# Substitutions at a nanobody interface with the copper chaperone CopZ

An aspartate at the end of a target helix is the most distinctive residue of this site, met in the starting design by side chains from each of the nanobody's CDR loops. The target is the copper chaperone CopZ from Methanobrevibacter, or possibly one domain of it. No binding measurements enter this account, and all structures and outcomes are computed.

Target sequence: MDEKKINVVGMHCPSCVAAVELCMTDLDGVEEAKADLETNTVSVKYDSSKVTDDDLAGAVEEAGFKVE

Starting nanobody (VHH) sequence: QVQLVESGGGLVQAGGSLRLSCAASGRTFDIHIMAWFRRAPGKEREFVAAIQVRKGSTYYTDSVKGRFTISRDHAKNTVSLQMNSLRPEDTAVYYCAAHLRRDTPNDIFDSWGQGTRVTVSA

This is the structural model for those sequences.
């Protein structure tokens, strides 16, 4: 089980946090996603044999934000 | 297109409970996340709770944790918000909203209902 912190541009509100966390946990192989408005990051725990870095970035973009 | 219709609003005394429902119709296969927002008089619309409709994962704003429960009825394409231990500050128009999986996001939630009014009296 791997862990990664991703920089996310544009999170300003609780609904932003909800969207990022929910879109990331929708990926098969993501165990946990925790977004932090103060740091503009999301910490994700995932199975790297099932989920790629591109999948993670895609989930952030599906929620309406950009990875930096 | 997706249509969202809220119901269940009303007048309730503080400490009481209400259950809101949001029925989705139209192209419901594209719905990824359903959420509740609220707008109190003189305030901006604020996020309340969300549910990922396929897996059922939920998220709540801090002020409602432990008091409100969002749930889904997958067979009826409805999402409910059970509101317990209501307080006067929960008074607002409550809106159902949807995030569609295949849409280009201009906003995270781009399908909205008309709202249902909840009034909590002291």
């Amino acid at each position: 089980m791997d862990e990664k912190k991703i920089n996310v541009v544009g999170m300003h509100c609780p609904s932003c946090v909800a969207a990022v966390e929910l879109c990331m946990t929708d990926l098969d192989g993501v165990e946990e996603a925790k977004a932090d408005l103060e740091t503009n990051t999301v910490s994700v725990k995932y199975d790297s044999s099932k989920v790629t870095d591109d999948d993670l970035a895609g989930a952030v973009e599906e929620a309406g934000f950009k990875v930096e | 297109q997706v249509q969202l219709v809220e119901s269940g609003g009303g007048l309730v005394q503080a400490g009481g409970s209400l259950r809101l429902s949001c029925a989705a119709s139209g192209r419901t296969f594209d719905i990824h996340i359903m959420a509740w927002f609220r707008r109190a008089p003189g305030k901006e619309r604020e996020f309340v709770a969300a549910i990922q409709v396929r897996k059922g994962s939920t998220y709540y704003t801090d002020s409602v944790k432990g008091r409100f429960t969002i749930s889904r009825d997958h067979a009826k394409n409805t999402v409910s918000l059970q509101m317990n231990s209501l307080r006067p500050e929960d008074t607002a128009v409550y809106y159902c909203a949807a995030h569609l999986r295949r849409d280009t996001p201009n906003d995270i939630f781009d399908s909205w209902g008309q709202g249902t009014r909840v009034t909590v009296s002291a």

Numbering is sequential along each chain and follows no antibody scheme. In the starting model, the aspartate, target Asp26, contacts binder His32, Gln52, Arg54, Lys55 and Arg101, while target Glu62 engages binder His32, His99 and Arg101. A largely nonpolar helical surface, from target Pro14 to Leu22, is covered by binder Ile33, Phe37, Phe47, Tyr59 and Ile108. Every substitution is made in the binder and judged against the running best, initially the starting design.

## CDR1 and CDR2 along the target helix

Trial 1 changes lysine 55 to histidine, which probably impairs binding. In the running best, this CDR2 lysine lies against target Asp26 and hydrogen-bonds to the backbone of Thr25 and Asp26. Histidine is shorter and mostly uncharged, so it may serve the carbonyls at the helix end less well. The variant cannot be placed reliably on the target and is dropped.

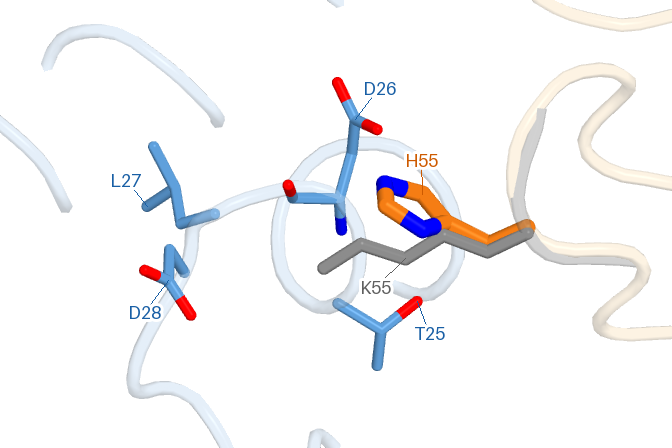
Lysine 55 to histidine, overlaid on the earlier design's pose, with the old side chain in gray, the new in orange and target Thr25, Asp26, Leu27 and Asp28 in blue. Only one of the repeated predictions is pictured each time, with dashes for its possible hydrogen bonds; the description keeps to bonds found in a majority of the models.

Where trial 2 changes isoleucine 33 to valine and tyrosine 59 to methionine, predicted affinity slips. Binder Ile33 rests on target Ala19 and Leu22, and binder Tyr59 on target Val17 and Ala18. Trimming one and removing the other's ring could loosen the fit, but the new pose is uncertain and this trial cannot separate the two effects.

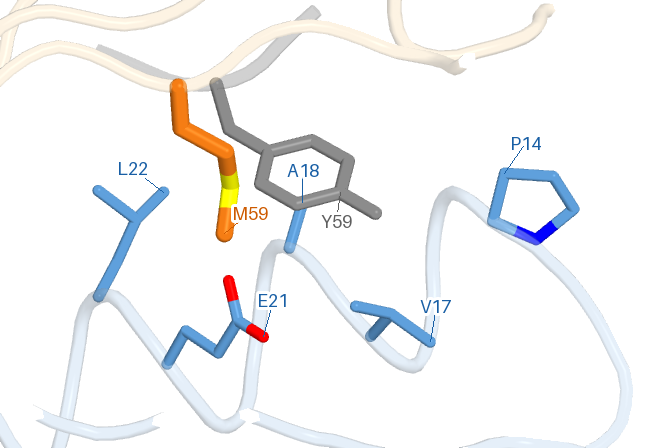
Tyrosine 59 to methionine, with target Pro14, Val17, Ala18, Glu21 and Leu22.

Trial 3 changes tyrosine 59 to leucine and proline 105 to serine, and the computed consequence for complex formation is a loss. The tyrosine covers target Val17 and Ala18, whereas the CDR3 proline only grazes target Gly64. A flat ring may suit this shallow surface better than a branched side chain, although no dependable model of the variant supports that inference.

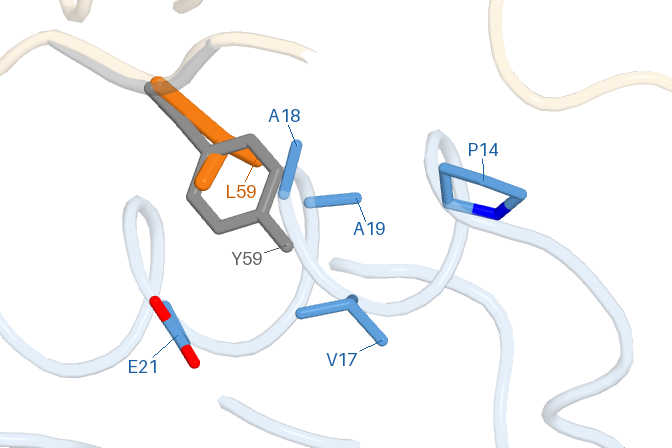
Tyrosine 59 to leucine, overlaid on the earlier design's pose, with target Pro14, Val17, Ala18, Ala19 and Glu21.

Following the substitution of isoleucine 51 to tyrosine in trial 4, the complex shows impaired binding in the prediction. The isoleucine makes only marginal contact with target Leu22, and the variant has no well-defined placement. This position usually faces into a nanobody's fold, so a bulky ring may disturb the base of CDR2.

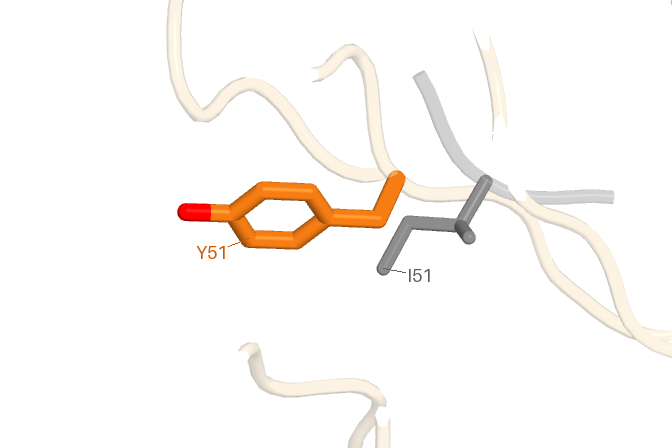
Isoleucine 51 to tyrosine, with no target residue close enough to draw.

In trial 5, lysine 55 to glutamate is expected to weaken the complex. Glutamate cannot donate the hydrogen bonds that lysine makes to the backbone of target Thr25 and Asp26, and it brings negative charge to an acidic surface. Repulsion is plausible, though the variant's contacts remain unresolved.

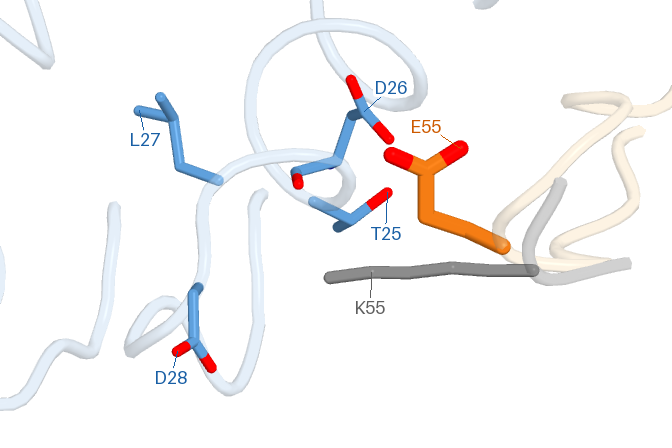
Lysine 55 to glutamate, overlaid on the earlier design's pose, with target Thr25, Asp26, Leu27 and Asp28.

Trial 6 changes isoleucine 33 to methionine and alanine 50 to valine, a pair that probably impairs binding. The isoleucine sits against target Ala19 and Leu22, and the alanine just reaches the same leucine. A longer side chain beside a wider one could crowd that spot, but the variant yields no trustworthy pose, and neither substitution is tested alone.

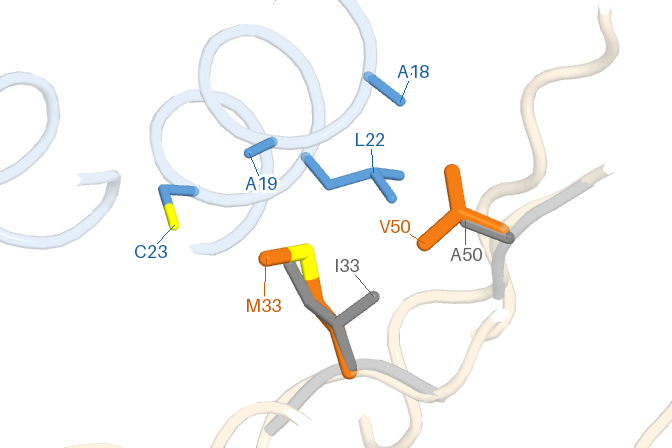
Isoleucine 33 to methionine and alanine 50 to valine, overlaid on the earlier design's pose, with target Ala18, Ala19, Leu22 and Cys23.

Where trial 7 changes glutamine 52 to arginine and lysine 55 to phenylalanine, modelled affinity falls. The glutamine lies across target Leu22 and Asp26 and hydrogen-bonds to the latter, while the lysine binds the adjacent target backbone. Arginine may be too long despite its complementary charge, and a phenyl ring cannot replace the lysine's hydrogen bonds. How this variant would dock is unclear.

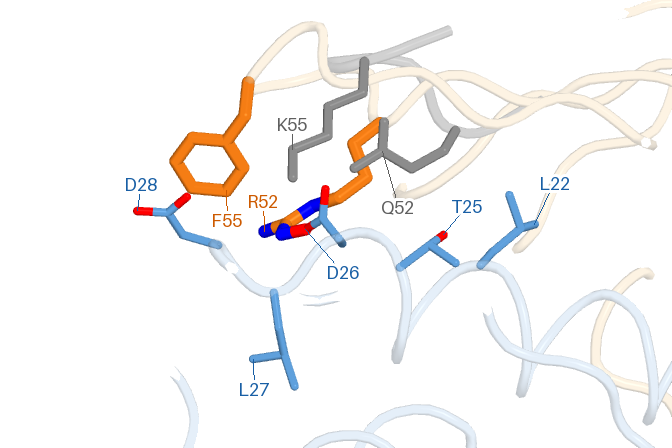
Glutamine 52 to arginine and lysine 55 to phenylalanine, with target Leu22, Thr25, Asp26, Leu27 and Asp28.

Trial 8 changes threonine 58 to tyrosine and tyrosine 59 to tryptophan, and the predicted result is a loss of binding. Binder Thr58 only brushes target Leu22, next to where binder Tyr59 covers target Val17 and Ala18. The larger rings may not fit along the helix, although no reliable geometry emerges. The starting design is still the running best.

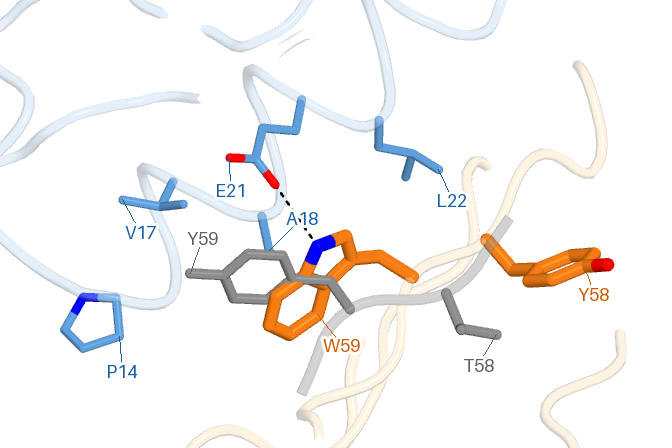
Tyrosine 59 to tryptophan and threonine 58 to tyrosine, with target Pro14, Val17, Ala18, Glu21 and Leu22.

## The rim and centre of the CDR2 contact

Following serine 57 to arginine and proline 105 to serine in trial 9, the modelled complex shows improved binding. Binder Ser57 scarcely reaches target Leu22 and Thr25, whereas the arginine lies along target Thr25 and hydrogen-bonds to the backbone of Glu31, in a target strand. Binder Gln52 trades its hydrogen bond to target Asp26 for bonds to Thr25 and the Leu22 backbone, and binder Arg54 gains a salt bridge with target Asp28. At position 105, the proline's faint contact with target Gly64 gives way to no lasting contact.

The new contacts suggest that the arginine's reach is useful, but neither substitution is isolated. Both are carried forward in the new running best.

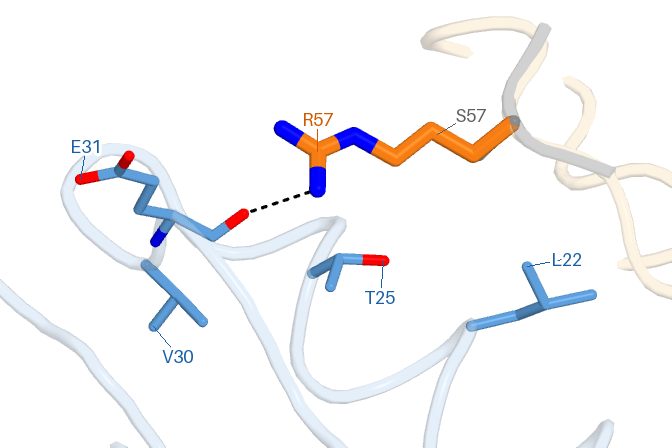
Serine 57 to arginine, with target Leu22, Thr25, Val30 and Glu31.

In trial 10, isoleucine 33 to valine, now on its own, is expected to weaken the complex. Both side chains touch target Leu22, so no lost partner explains the result. Valine is one carbon smaller and may fill the space less completely. Isoleucine is retained.

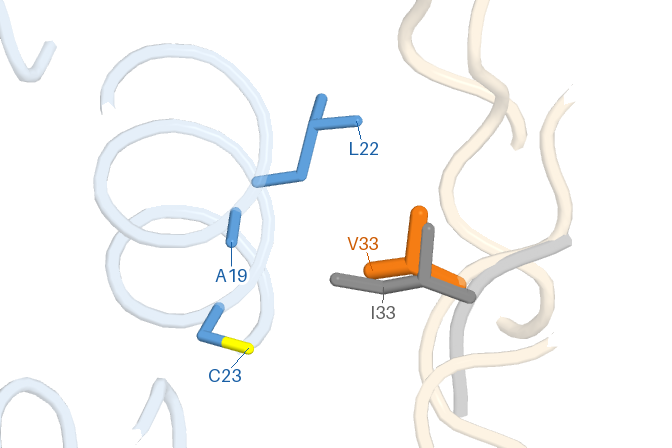
Isoleucine 33 to valine, with target Ala19, Leu22 and Cys23.

Trial 11 changes glutamine 52 to tyrosine, which is predicted to impair binding severely. In the running best, the glutamine fits against target Leu22 and Asp26 and hydrogen-bonds to Thr25 and the Leu22 backbone. A rigid phenol probably cannot reproduce the amide's bonds in the same space. The variant lacks a credible pose and is discarded.

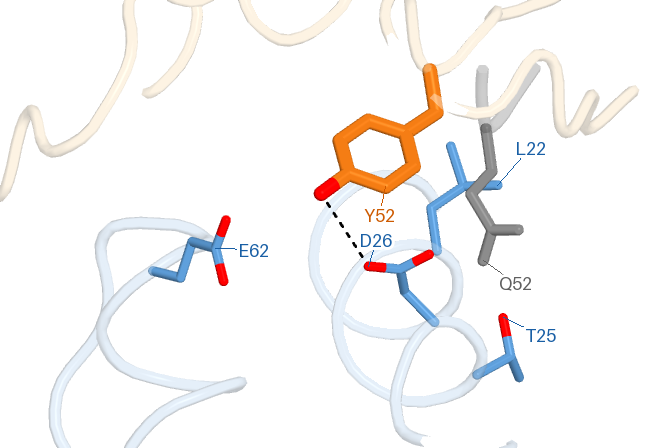
Glutamine 52 to tyrosine, with target Leu22, Thr25, Asp26 and Glu62.

Where trial 12 changes valine 53 to tryptophan, computed affinity climbs. Neither residue keeps a steady contact with the target, although binder Ile108, in CDR3, gains packing against target Ala19. The contacts do not directly explain the improvement, which might reflect a change in loop conformation. Trp53 joins the running best.

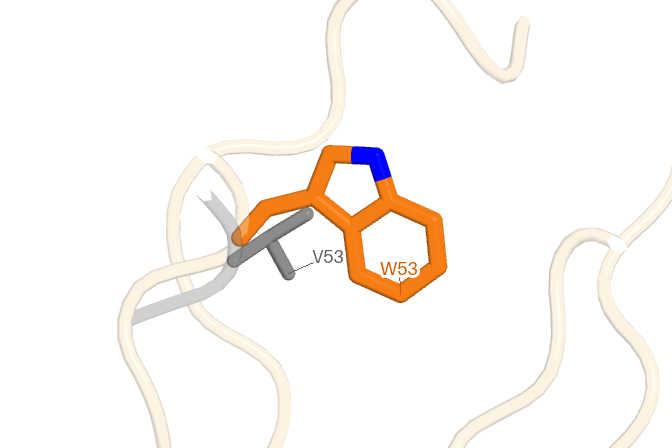
Valine 53 to tryptophan, with no target residue close enough to draw.

Trial 13 changes lysine 55 to tyrosine, and the predicted consequence for binding is a large loss. The tyrosine still lies against target Asp26, but lacks the hydrogen bonds that the lysine now makes to the backbone of target Thr25 and Leu27. The salt bridge from binder Arg54 to target Asp28 also disappears, as does the hydrogen bond from binder His99 to target Glu62. Together with the histidine and glutamate variants, this suggests that the helix end calls for a flexible, positively charged donor. Lysine stays.

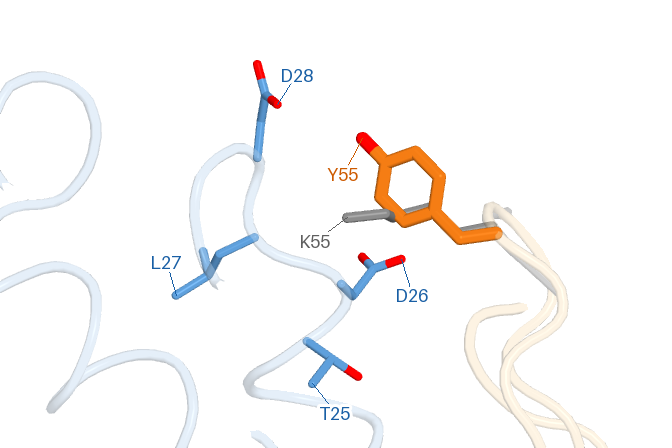
Lysine 55 to tyrosine, with target Thr25, Asp26, Leu27 and Asp28.

## The CDR3 side

Following aspartate 103 to serine in trial 14, the complex is predicted to bind more tightly. Neither side chain has a persistent target partner, and binder Ile108 loses its contact with target Ala19, so the contacts leave the gain unexplained. Removing a negative charge may ease long-range repulsion from the acidic target. Ser103 is carried forward.

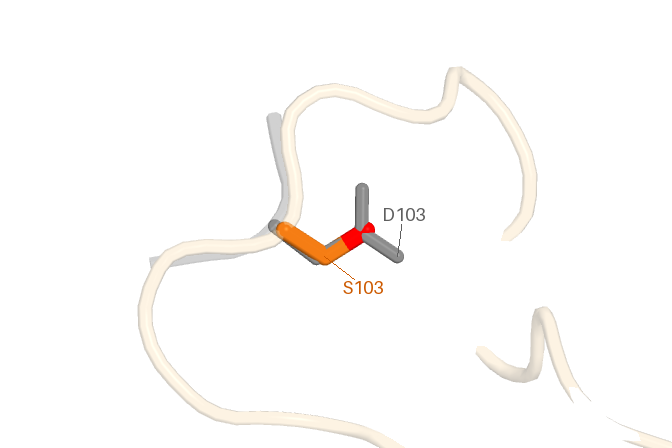
Aspartate 103 to serine, with no target residue close enough to draw.

In trial 15, isoleucine 108 to leucine is expected to weaken the complex. The isoleucine touches target Cys16 and Phe65, spanning a helix and a loop, whereas leucine meets target Ala19 instead. Because the two side chains are isomers, the preference probably reflects where the chain branches. The running best keeps isoleucine.

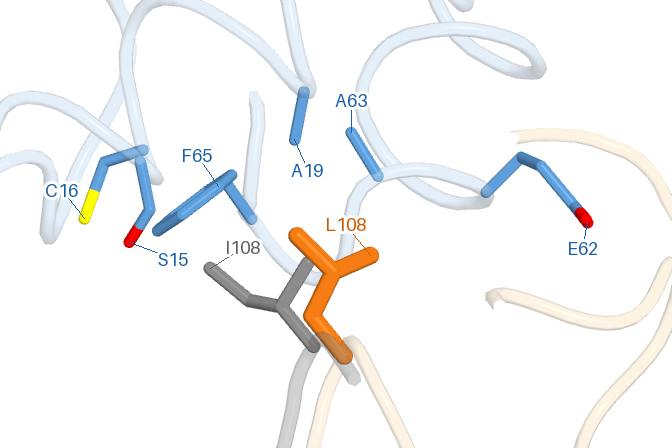
Isoleucine 108 to leucine, with target Ser15, Cys16, Ala19, Glu62, Ala63 and Phe65.

## Around the target's acidic patch

Trial 16 changes glutamine 52 to asparagine, which probably impairs binding. The shorter amide keeps both the packing and the backbone hydrogen bond with target Leu22. It hydrogen-bonds to target Asp26 in place of Thr25, however, and no longer packs against Asp26. Binder Ile108 regains target Ala19, apparently without compensating. Glutamine's extra length seems to suit this turn of the helix, and it is retained.

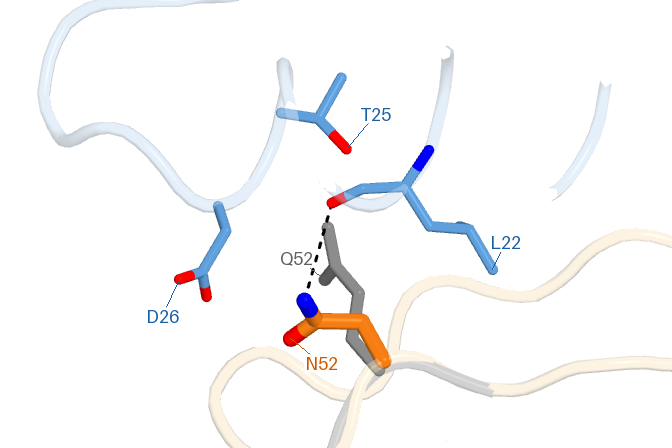
Glutamine 52 to asparagine, with target Leu22, Thr25 and Asp26.

Where trial 17 changes arginine 54 to histidine and lysine 55 to asparagine, predicted affinity drops sharply. The arginine forms salt bridges with target Asp26 and Asp28 and hydrogen-bonds to the Asp26 backbone. The lysine pairs with target Asp28 and binds the backbone of Thr25 and Leu27. Shorter, largely neutral replacements would be expected to forfeit both reach and charge pairing, though their separate shares are unknown. The variant has no secure placement and is set aside.

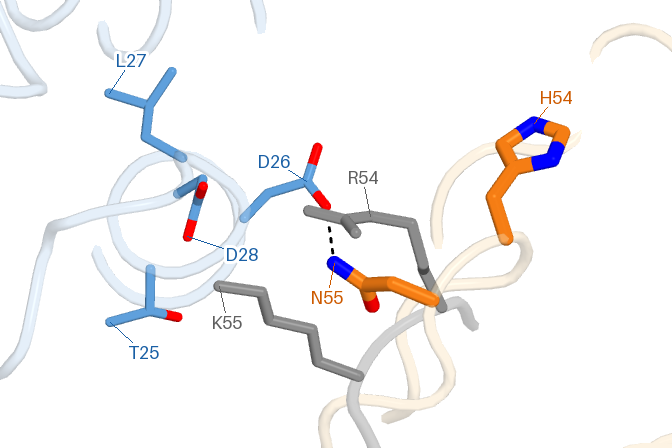
Lysine 55 to asparagine and arginine 54 to histidine, with target Thr25, Asp26, Leu27 and Asp28.

Trial 18 combines isoleucine 33 to valine with glutamine 52 to asparagine, and the computed effect on binding is a loss. Valine keeps the contact with target Leu22, while asparagine again exchanges the hydrogen bond to target Thr25 for one to Asp26 and gives up packing there. Each shortening is unfavorable alone, and pairing them provides no rescue. Neither is kept.

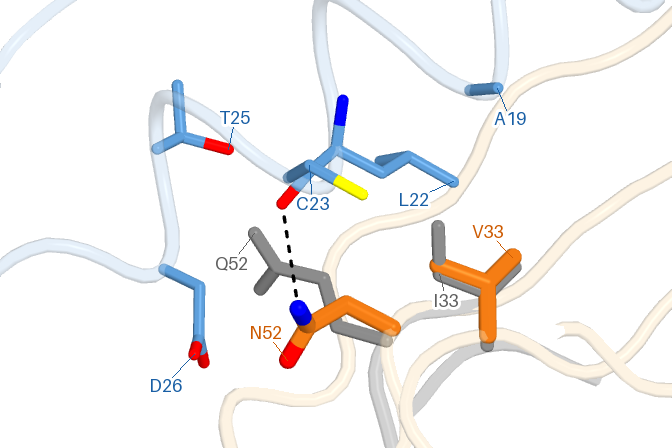
Glutamine 52 to asparagine and isoleucine 33 to valine, with target Ala19, Leu22, Cys23, Thr25 and Asp26.

Following histidine 32 to leucine and methionine 34 to valine in trial 19, the modelled complex shows improved binding. The histidine touches target Cys23 and Glu62 and hydrogen-bonds to Asp26 and Glu62, whereas leucine retains only the packing against Glu62. Binder position 34 has no stable target contact before or after. Binder Ile33 gains contact with target Ala19, and binder Arg101 loses its salt bridge with target Asp26.

With polar contacts lost, the gain has no obvious explanation at the interface. CDR1 may settle better, or leucine may cost less to remove from water, but neither substitution can be credited alone. Both are kept.

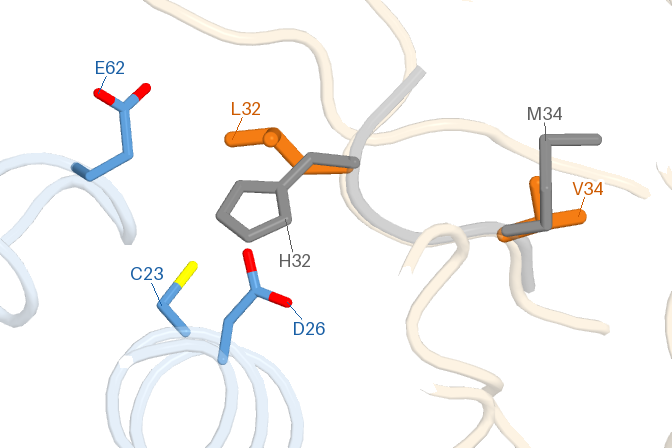
Histidine 32 to leucine and methionine 34 to valine, with target Cys23, Asp26 and Glu62.

## The whole interface

The design from trial 19 is the best overall, with a confidently modelled interface and predicted binding far better than that of the starting design. It differs from the start by Leu32, Val34, Trp53, Arg57, Ser103 and Ser105.

Final nanobody sequence: QVQLVESGGGLVQAGGSLRLSCAASGRTFDILIVAWFRRAPGKEREFVAAIQWRKGRTYYTDSVKGRFTISRDHAKNTVSLQMNSLRPEDTAVYYCAAHLRRSTSNDIFDSWGQGTRVTVSA

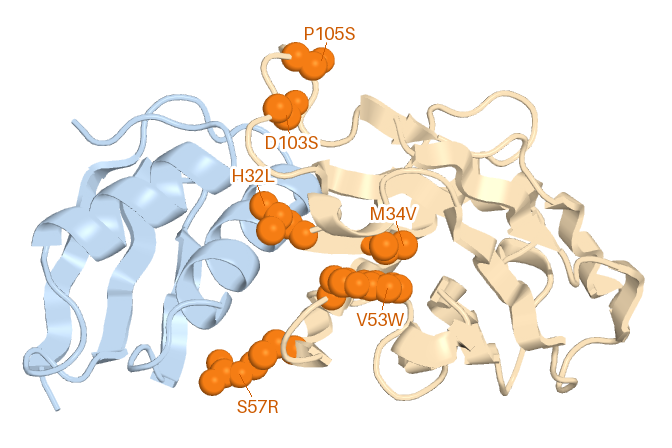
The whole final complex, with the target in pale blue, the binder in pale orange and the side chains that differ from the start as orange spheres.

The predictions favor long hydrogen-bond donors and positive charge around the acidic end of the target helix. Binder Arg54 and Lys55 engage target Asp26, Asp28 and the neighboring backbone, and binder Arg57 extends the contact to the backbone of target Glu31. Binder position 52 does best with an amide of glutamine's length, reaching both target Leu22 and Thr25.

Along the rest of the helix, the predictions favor closely fitted hydrophobic side chains: isoleucine at binder position 33 over target Ala19 and Leu22, and isoleucine at 108 against target Cys16 and Phe65. Binder Tyr59 covers target Val17, Ala18 and Glu21, though its replacements are tested only in pairs. Binder Phe37 and Phe47 meet the helix near target Ser15, and binder His99 and the Arg102 backbone hydrogen-bond to target Glu62, but these binder positions are never varied. Binder Leu32, introduced with Val34, also lies against that glutamate. Away from direct contact, binder Trp53 and Ser103 are each favored for reasons that remain uncertain.

The substitutions to avoid, by these predictions, are aromatic rings at binder positions 51, 52 and 55, loss of positive charge from the pair at 54 and 55, shorter side chains at 33 and 52, and leucine in place of isoleucine at 108.